# Self-Test: A Minibinder for a DUF3368 Domain-Containing Protein

The target is a DUF3368 domain-containing protein from Bacteroidota.

Target sequence: MPECVIADTSVLIIFDKIERFEILKEVYQKIYTTPEIVEEFNKPVPDWIIVESVKDKRYQTFIQTQVDIGEASAIALAVEKDDSLLIIDDLKARKLAKRLGIKFTGTLGVINKAKASGLINEIRPLLEKLKEINFRISDNILESLLKRNNE

Starting binder, the first working design: QNWTPEDLREFFEDYLRKPQKILARRRAARARGITEAEYFGDPFPLDEDAEPITDEEIYEFNMERMAEFVAKLLAQ

The predicted pose of the binder on its target:
């Protein structure tokens, strides 16, 4: 239920580019992000996205040795929350989150959850839009996702 | 960034609490019957096909990264 769901820069850019920003709101209702990510996104964010600063900047600095500033701010914020979920696509950042024990998903995970929740009818059209904006989907992941969703 | 000895001590003490907090959340999720796939919330093959990460691995990773970071700061 109310988890702190934190969106990384790439996720905001992707859902903006495919013109389906509403999916984030429909699946999660409330999304957190950081000032660092808003700066990278460099566009206004909807009012249902909460911009919250990391309190422990020292920890964020430590994480920045491994990933970029936007990703580090998202990870650091996630650690500060009692129950959080990162929406993050970068492989290096996802591997770090896993090793830190932080929950995460990605763009494809959001789409899968939207379909499973009945918020969208089919995932295939969205996957086609993702390909059009050069979001890379391996054949194995694509096949698995379509199979799970009977498409 | 300029780190005083007191800054380093405070950071080290704060950093030691992070793995404990993370592992407490993970143990609580397991107690509620949440699977590892459900815990990470990712239906990708990364979560399904990858070997599970243990609490010990998470703890050790965090401690090693902290030790590396402190060593770097002391060597400059």
């Amino acid at each position: 239920m109310p988890e702190c769901v934190i969106a990384d820069t790439s996720v905001l850019i992707i859902f903006d580019k495919i013109e389906r920003f509403e999916i984030l709101k429909e699946v999660y209702q409330k999304i957190y992000t950081t000032p660092e990510i808003v700066e990278e996104f460099n566009k206004p964010v909807p009012d249902w996205i909460i911009v919250e600063s990391v309190k422990d900047k020292r920890y964020q600095t430590f994480i920045q040795t491994q990933v970029d500033i936007g990703e580090a701010s998202a990870i650091a914020l996630a650690v500060e929350k009692d129950d959080s979920l990162l929406i993050i696509d970068d492989l290096k950042a996802r591997k770090l989150a896993k090793r830190l024990g932080i929950k995460f998903t990605g763009t494809l995970g959001v789409i899968n959850k939207a379909k499973a929740s009945g918020l969208i009818n089919e995932i295939r059209p969205l996957l086609e839009k993702l390909k059009e904006i050069n979001f890379r989907i391996s054949d194995n992941i694509l096949e698995s996702l379509l199979k799970r969703n009977n498409e | 960034q300029n780190w005083t000895p007191e800054d380093l001590r405070e950071f080290f003490e704060d950093y030691l609490r992070k793995p404990q907090k993370i592992l407490a959340r993970r143990r609580a999720a397991r107690a509620r019957g949440i699977t590892e796939a459900e815990y990470f919330g990712d239906p990708f093959p990364l979560d399904e096909d990858a070997e599970p990460i243990t609490d010990e691995e998470i703890y050790e990773f965090n401690m090693e990264r902290m030790a590396e970071f402190v060593a770097k700061l002391l060597a400059q």

Every structure and every outcome below is computed, not measured in a laboratory.

## K21A + F61Y + M66D

In the binder's first helix, K21 lightly touches target V79, E80 and D82. In its third helix, F61 packs against target L96, R99 and L100, and M66 brushes target F62. Predict the outcome of K21A + F61Y + M66D on complex formation with the target.

Result: Complex formation is predicted to be strongly disfavoured, so the working design stays. The model no longer places this variant with confidence, so its new contacts can't be read. Y61 and D66 both bring polarity to greasy surroundings, which may contribute, but the three substitutions can't be separated.

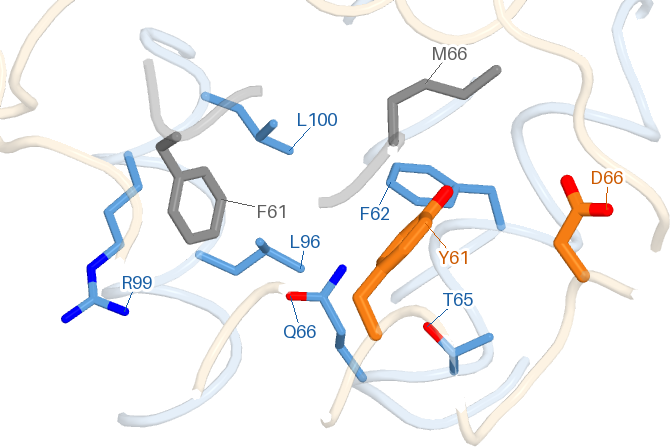
Binder F61Y and M66D, old side chains gray and new ones orange, near target F62, L96, R99 and L100 in blue, with the variant laid onto the earlier pose. Here and below, any dashes link polar atoms that lie close in one sampled model; the text follows the consensus of the predictions, so the two can differ.

## D14N + F40S + I53F

D14, in helix 1, forms a salt bridge with target R58 but also sits near the like-charged D56. F40, in helix 2, packs on target K98, I102 and F104 and shares a backbone hydrogen bond with F104. I53, in a loop, packs on target K98 and R99. Is the interaction with the target likely to be reinforced by D14N + F40S + I53F?

Result: No, it is likely to be badly undermined, and the working design is unchanged. Again there is no trustworthy pose. F40S swaps a large aromatic for a small polar group, a plausible loss, though D14N also removes a charge and the blame can't be assigned.

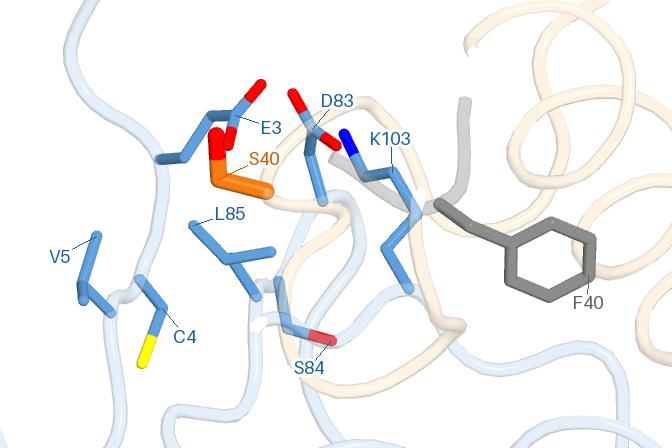
Binder F40S, laid onto the earlier pose, with target D83, S84 and K103 among the residues drawn.

## F44I

F44 lies in a binder loop and packs on target L108 and I141. Should I expect F44I to boost binding?

Result: No, expect no real change; the working design stays. The modelled I44 packs on target L108, N112 and L145, while binder R65 loses a hydrogen bond to target Q66. Isoleucine is also hydrophobic, which probably explains why it can stand in for phenylalanine.

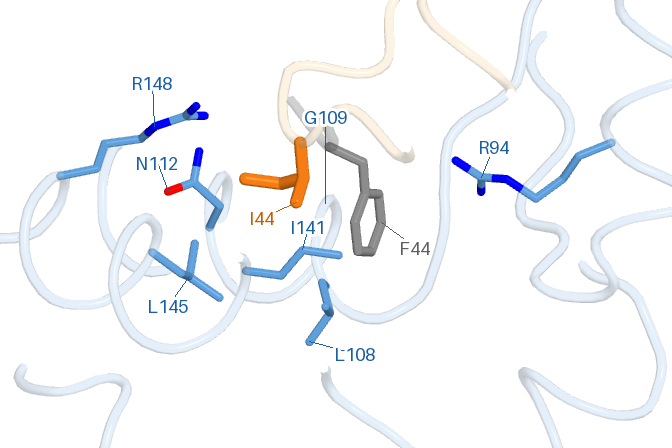
Binder F44I beside target L108, N112, I141 and L145.

## F44Q

The same loop residue, F44, still packs on target L108 and I141. Is complex formation with the target favoured or disfavoured by F44Q?

Result: Disfavoured, strongly, by prediction. The working design is kept. No reliable pose remains. Since isoleucine is tolerated here and glutamine is not, the likely problem is placing a polar side chain where the target offers a hydrophobic surface.

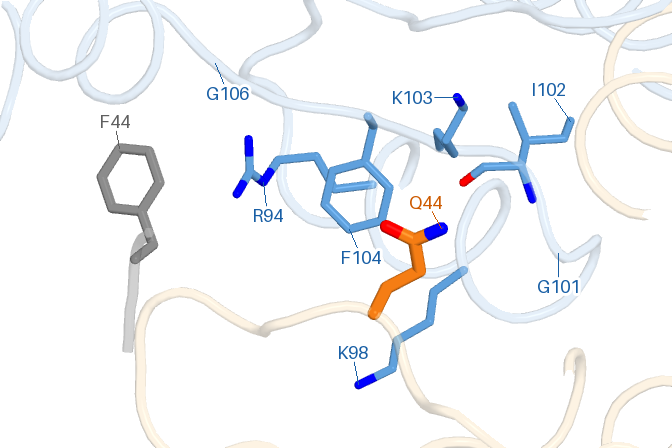
Binder F44Q, laid onto the earlier pose, with target R94, K98, I102 and F104 among the residues drawn.

## D7E

D7, near the start of helix 1, makes only slight contact with target R58. Does the D7E variant weaken or strengthen the association of the binder with the target?

Result: It is predicted to strengthen it, and D7E enters the working design. Yet E7 has no steady contact with the target. Elsewhere, binder L46 now packs on target I141, while D42 no longer packs on T105. The charge is unchanged and the side chain is slightly longer; the contacts don't explain the gain.

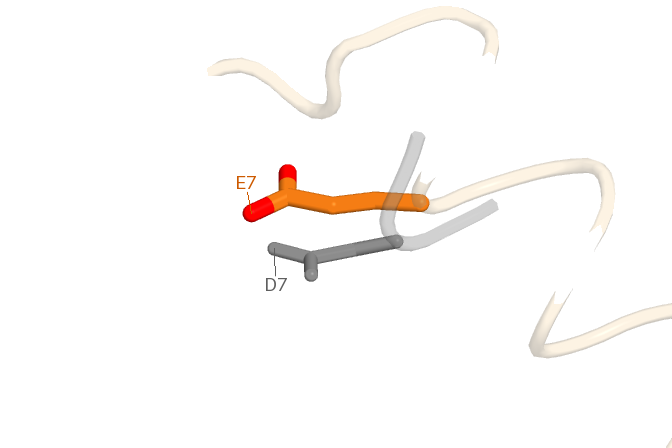
Binder D7E, with the old binder laid onto the new pose and no target residue close enough to be drawn.

## F44K + E48P + A50L

All three residues sit in the binder's long loop. F44 now packs on target I141, L145 and R148, while E48 and A50 each lightly touch target K98. Predict the outcome of F44K + E48P + A50L on complex formation with the target.

Result: Complex formation is predicted to be strongly disfavoured; the working design stays. The pose is too uncertain to interpret. A lysine at 44 would put positive charge near target R148 and among hydrophobic groups, a probable handicap, but the other two substitutions may share the blame.

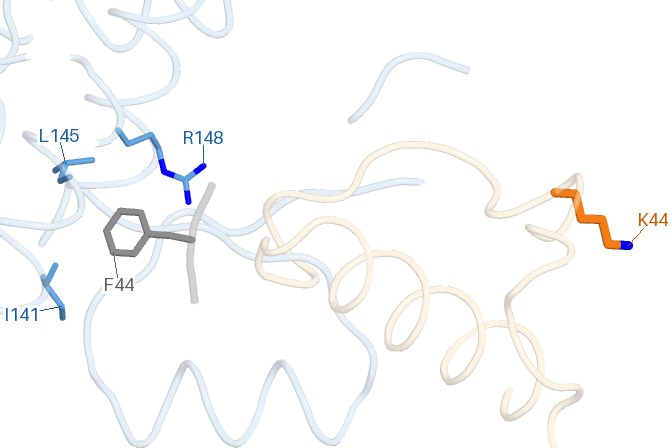
Binder F44K, laid onto the earlier pose, near target I141, L145 and R148.

## G41L

G41, in the loop after helix 2, sits lightly against target F104. Is the interaction with the target likely to be reinforced by G41L?

Result: No, it is likely to be severely undermined, and G41 remains in the working design. The model gives no dependable placement. With only this residue altered, the likely cause is bulk: leucine adds a side chain where glycine has none.

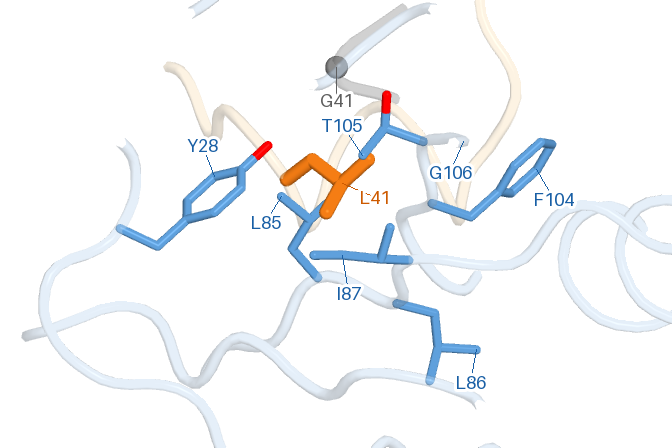
Binder G41L, laid onto the earlier pose, with target L86, F104 and T105 among the residues drawn.

## P43D + M63K

P43, in the loop, just reaches target R148. M63, in helix 3, has no steady target contact. Should I expect P43D + M63K to boost binding?

Result: No, expect a decline. The working design is retained. Neither new side chain has a contact that can be read with confidence. An acid near R148 might look attractive on charge alone, but the prediction gives it no support, and the pair can't be untangled.

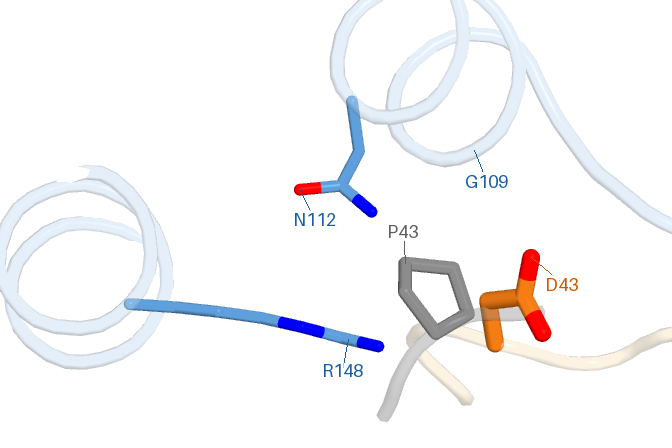
Binder P43D near target G109, N112 and R148.

## P43E + P45G

P43 still lightly meets target R148, and its loop neighbour P45 has no steady target contact. Is complex formation with the target favoured or disfavoured by P43E + P45G?

Result: Favoured, by prediction, and both substitutions are carried forward. The backbone of E43 hydrogen-bonds to target R148, and G45 lightly touches I141. Binder E7 gains a salt bridge with target R58, while F40 loses its packing on I102. Replacing two prolines may let the loop settle better, but their shares are unknown.

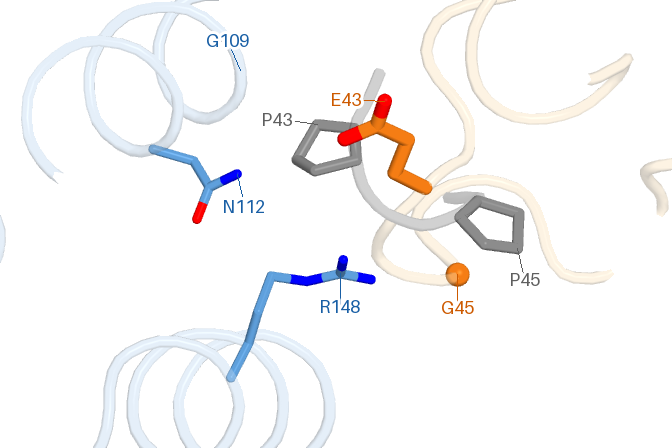
Binder P43E and P45G near target G109, N112 and R148.

## R9E + Y15F + I34E

In helix 1, R9 has no steady target contact and Y15 packs on target Y59. I34, in the loop after that helix, slightly touches target K103. Does the R9E + Y15F + I34E variant weaken or strengthen the association of the binder with the target?

Result: It is predicted to strengthen it, and all three substitutions join the working design. F15 packs on both Y59 and F62 of the target, and E34 forms a salt bridge with K103; E9 still has no steady contact. Opposite charge probably suits position 34, but the gain belongs to the set.

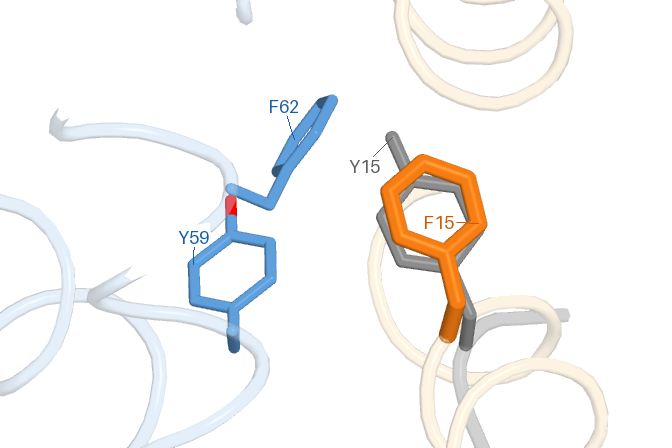
Binder Y15F near target Y59 and F62.

## F12R

F12, in helix 1, has no steady target contact. Predict the outcome of F12R on complex formation with the target.

Result: It is predicted to leave complex formation essentially unaffected, so the working design keeps F12. R12 doesn't contact the target steadily either, which fits the flat outcome. Binder Y39 gains a hydrogen bond to the backbone of target G101, without visible benefit.

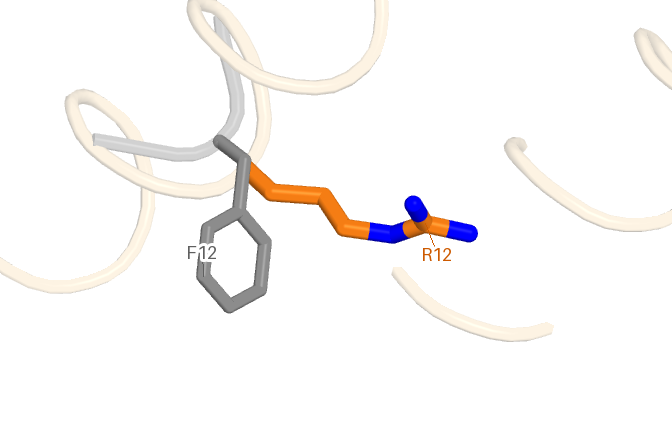
Binder F12R, with no target residue close enough to be drawn.

## K18R + E34W + F69I

K18, in helix 1, pairs with target D56 and packs on Y59 and V79. E34 holds its salt bridge with target K103. F69, in helix 3, packs on target T61, F62 and T65. Is the interaction with the target likely to be reinforced by K18R + E34W + F69I?

Result: No, it is likely to be undermined; the working design stays. R18 keeps the salt bridge with D56 but loses Y59. W34 packs on K103 without the charge pairing, and I69 packs on Y59 and F62. Binder E10 and F11 also lose contacts with R58 and F62. The lost charge pairing may matter, but no single substitution can be blamed.

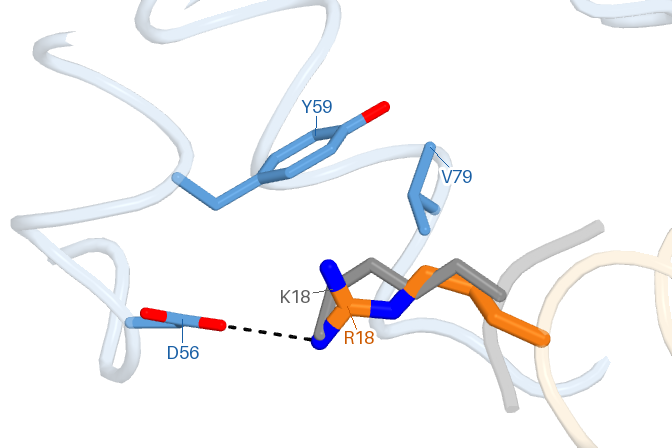
Binder K18R near target D56, Y59 and V79.

## F61K

F61, in helix 3, packs on target L96, R99 and L100. Should I expect F61K to boost binding?

Result: No, expect a steep decline. F61 stays in the working design. K61 still packs on R99 but loses L96 and L100. The likely reason is that a charged side chain can't replace an aromatic one against these leucines, and lysine also brings positive charge towards R99.

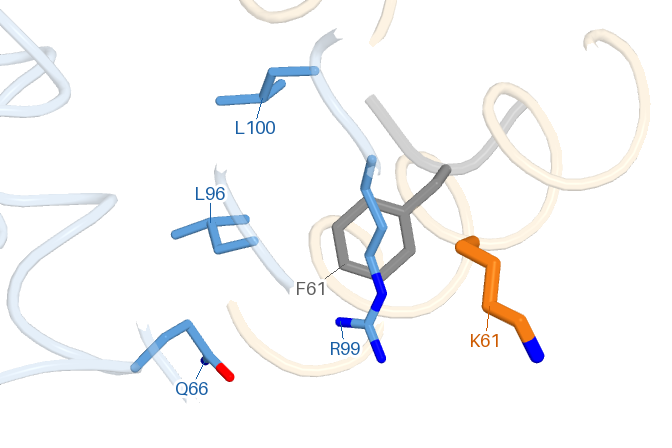
Binder F61K near target L96, R99 and L100.

## L73I

L73, near the end of helix 3, has no steady contact with the target. Is complex formation with the target favoured or disfavoured by L73I?

Result: Neither; formation is predicted to be about the same, and the working design is unchanged. I73 also makes no steady contact. Exchanging similar hydrophobic residues away from the interface would be expected to matter little.

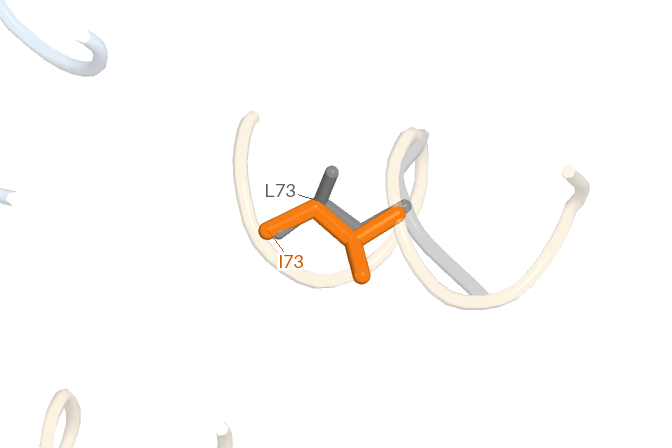
Binder L73I, with no target residue close enough to be drawn.

## P19L + A50L

P19, in helix 1, has no steady target contact, and loop residue A50 only grazes target K98. Does the P19L + A50L variant weaken or strengthen the association of the binder with the target?

Result: It does neither, by prediction, and the working design stays. L50 packs on target R94 and K95, L19 remains without steady contact, and binder K21 and E36 gain salt bridges with target D82 and K98. The contacts don't show why these additions bring no gain.

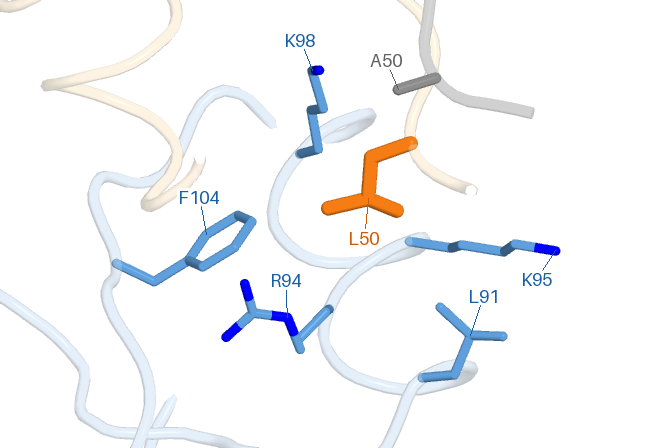
Binder A50L near target R94, K95 and K98.

## F61D

F61 still packs on target L96, R99 and L100. Predict the outcome of F61D on complex formation with the target.

Result: Complex formation is predicted to be strongly disfavoured, so F61 is kept. D61 forms a salt bridge with R99, yet contact with L96 and L100 is gone. The likely lesson is that one charge pairing doesn't repay the lost hydrophobic packing.

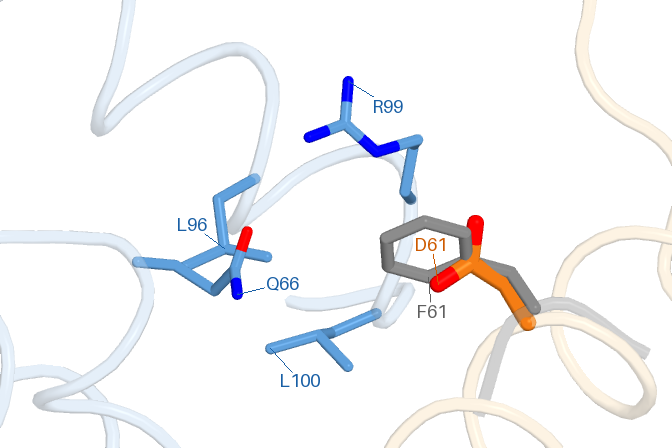
Binder F61D near target L96, R99 and L100.

## The final design

The best design overall is the one reached with R9E + Y15F + I34E, which also carries D7E, P43E and P45G. It is predicted to be far better than the start.

Final binder: QNWTPEELEEFFEDFLRKPQKILARRRAARARGETEAEYFGDEFGLDEDAEPITDEEIYEFNMERMAEFVAKLLAQ

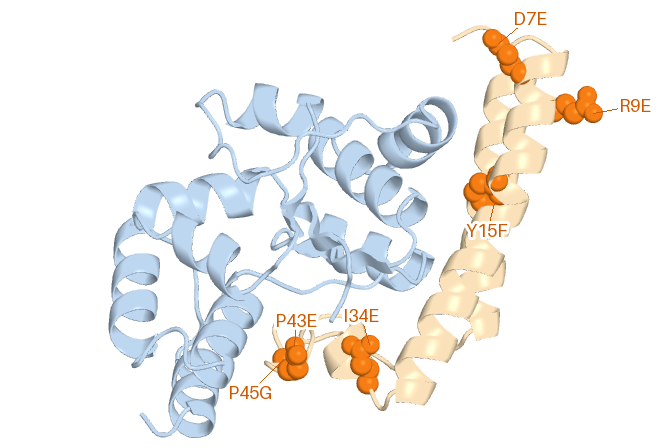
The whole final complex, target pale blue and binder pale orange, with side chains that differ from the start shown as orange spheres.

## What this target wants from a binder

The predictions favor a large aromatic at binder position 61, against target L96, R99 and L100. Lysine and aspartate each fail there alone, and tyrosine appears only in a failed set. Position 44 wants a hydrophobic side chain facing target L108, I141 and L145: phenylalanine and isoleucine fare alike, while glutamine fails alone and lysine fails in company.

Keep glycine at 41, where leucine is predicted to be very costly. Keeping F40 against K98 and F104 is sensible too, though its only replacement came with others.

Around the rim, charge should complement the target: K18 faces D56, E10 faces R58 and E34 faces K103. The evidence for E34 is suggestive, since both steps at that position changed other residues as well. The same doubt covers F15 against Y59 and F62, and glutamate at 43, whose only recorded contact there is through its backbone.

Avoid placing polar or charged groups against the target's hydrophobic patches, even when a nearby arginine offers a salt bridge. Expect little from positions 12 and 73, which don't touch the target. Remember D7E as well: a predicted gain can come without a contact that explains it.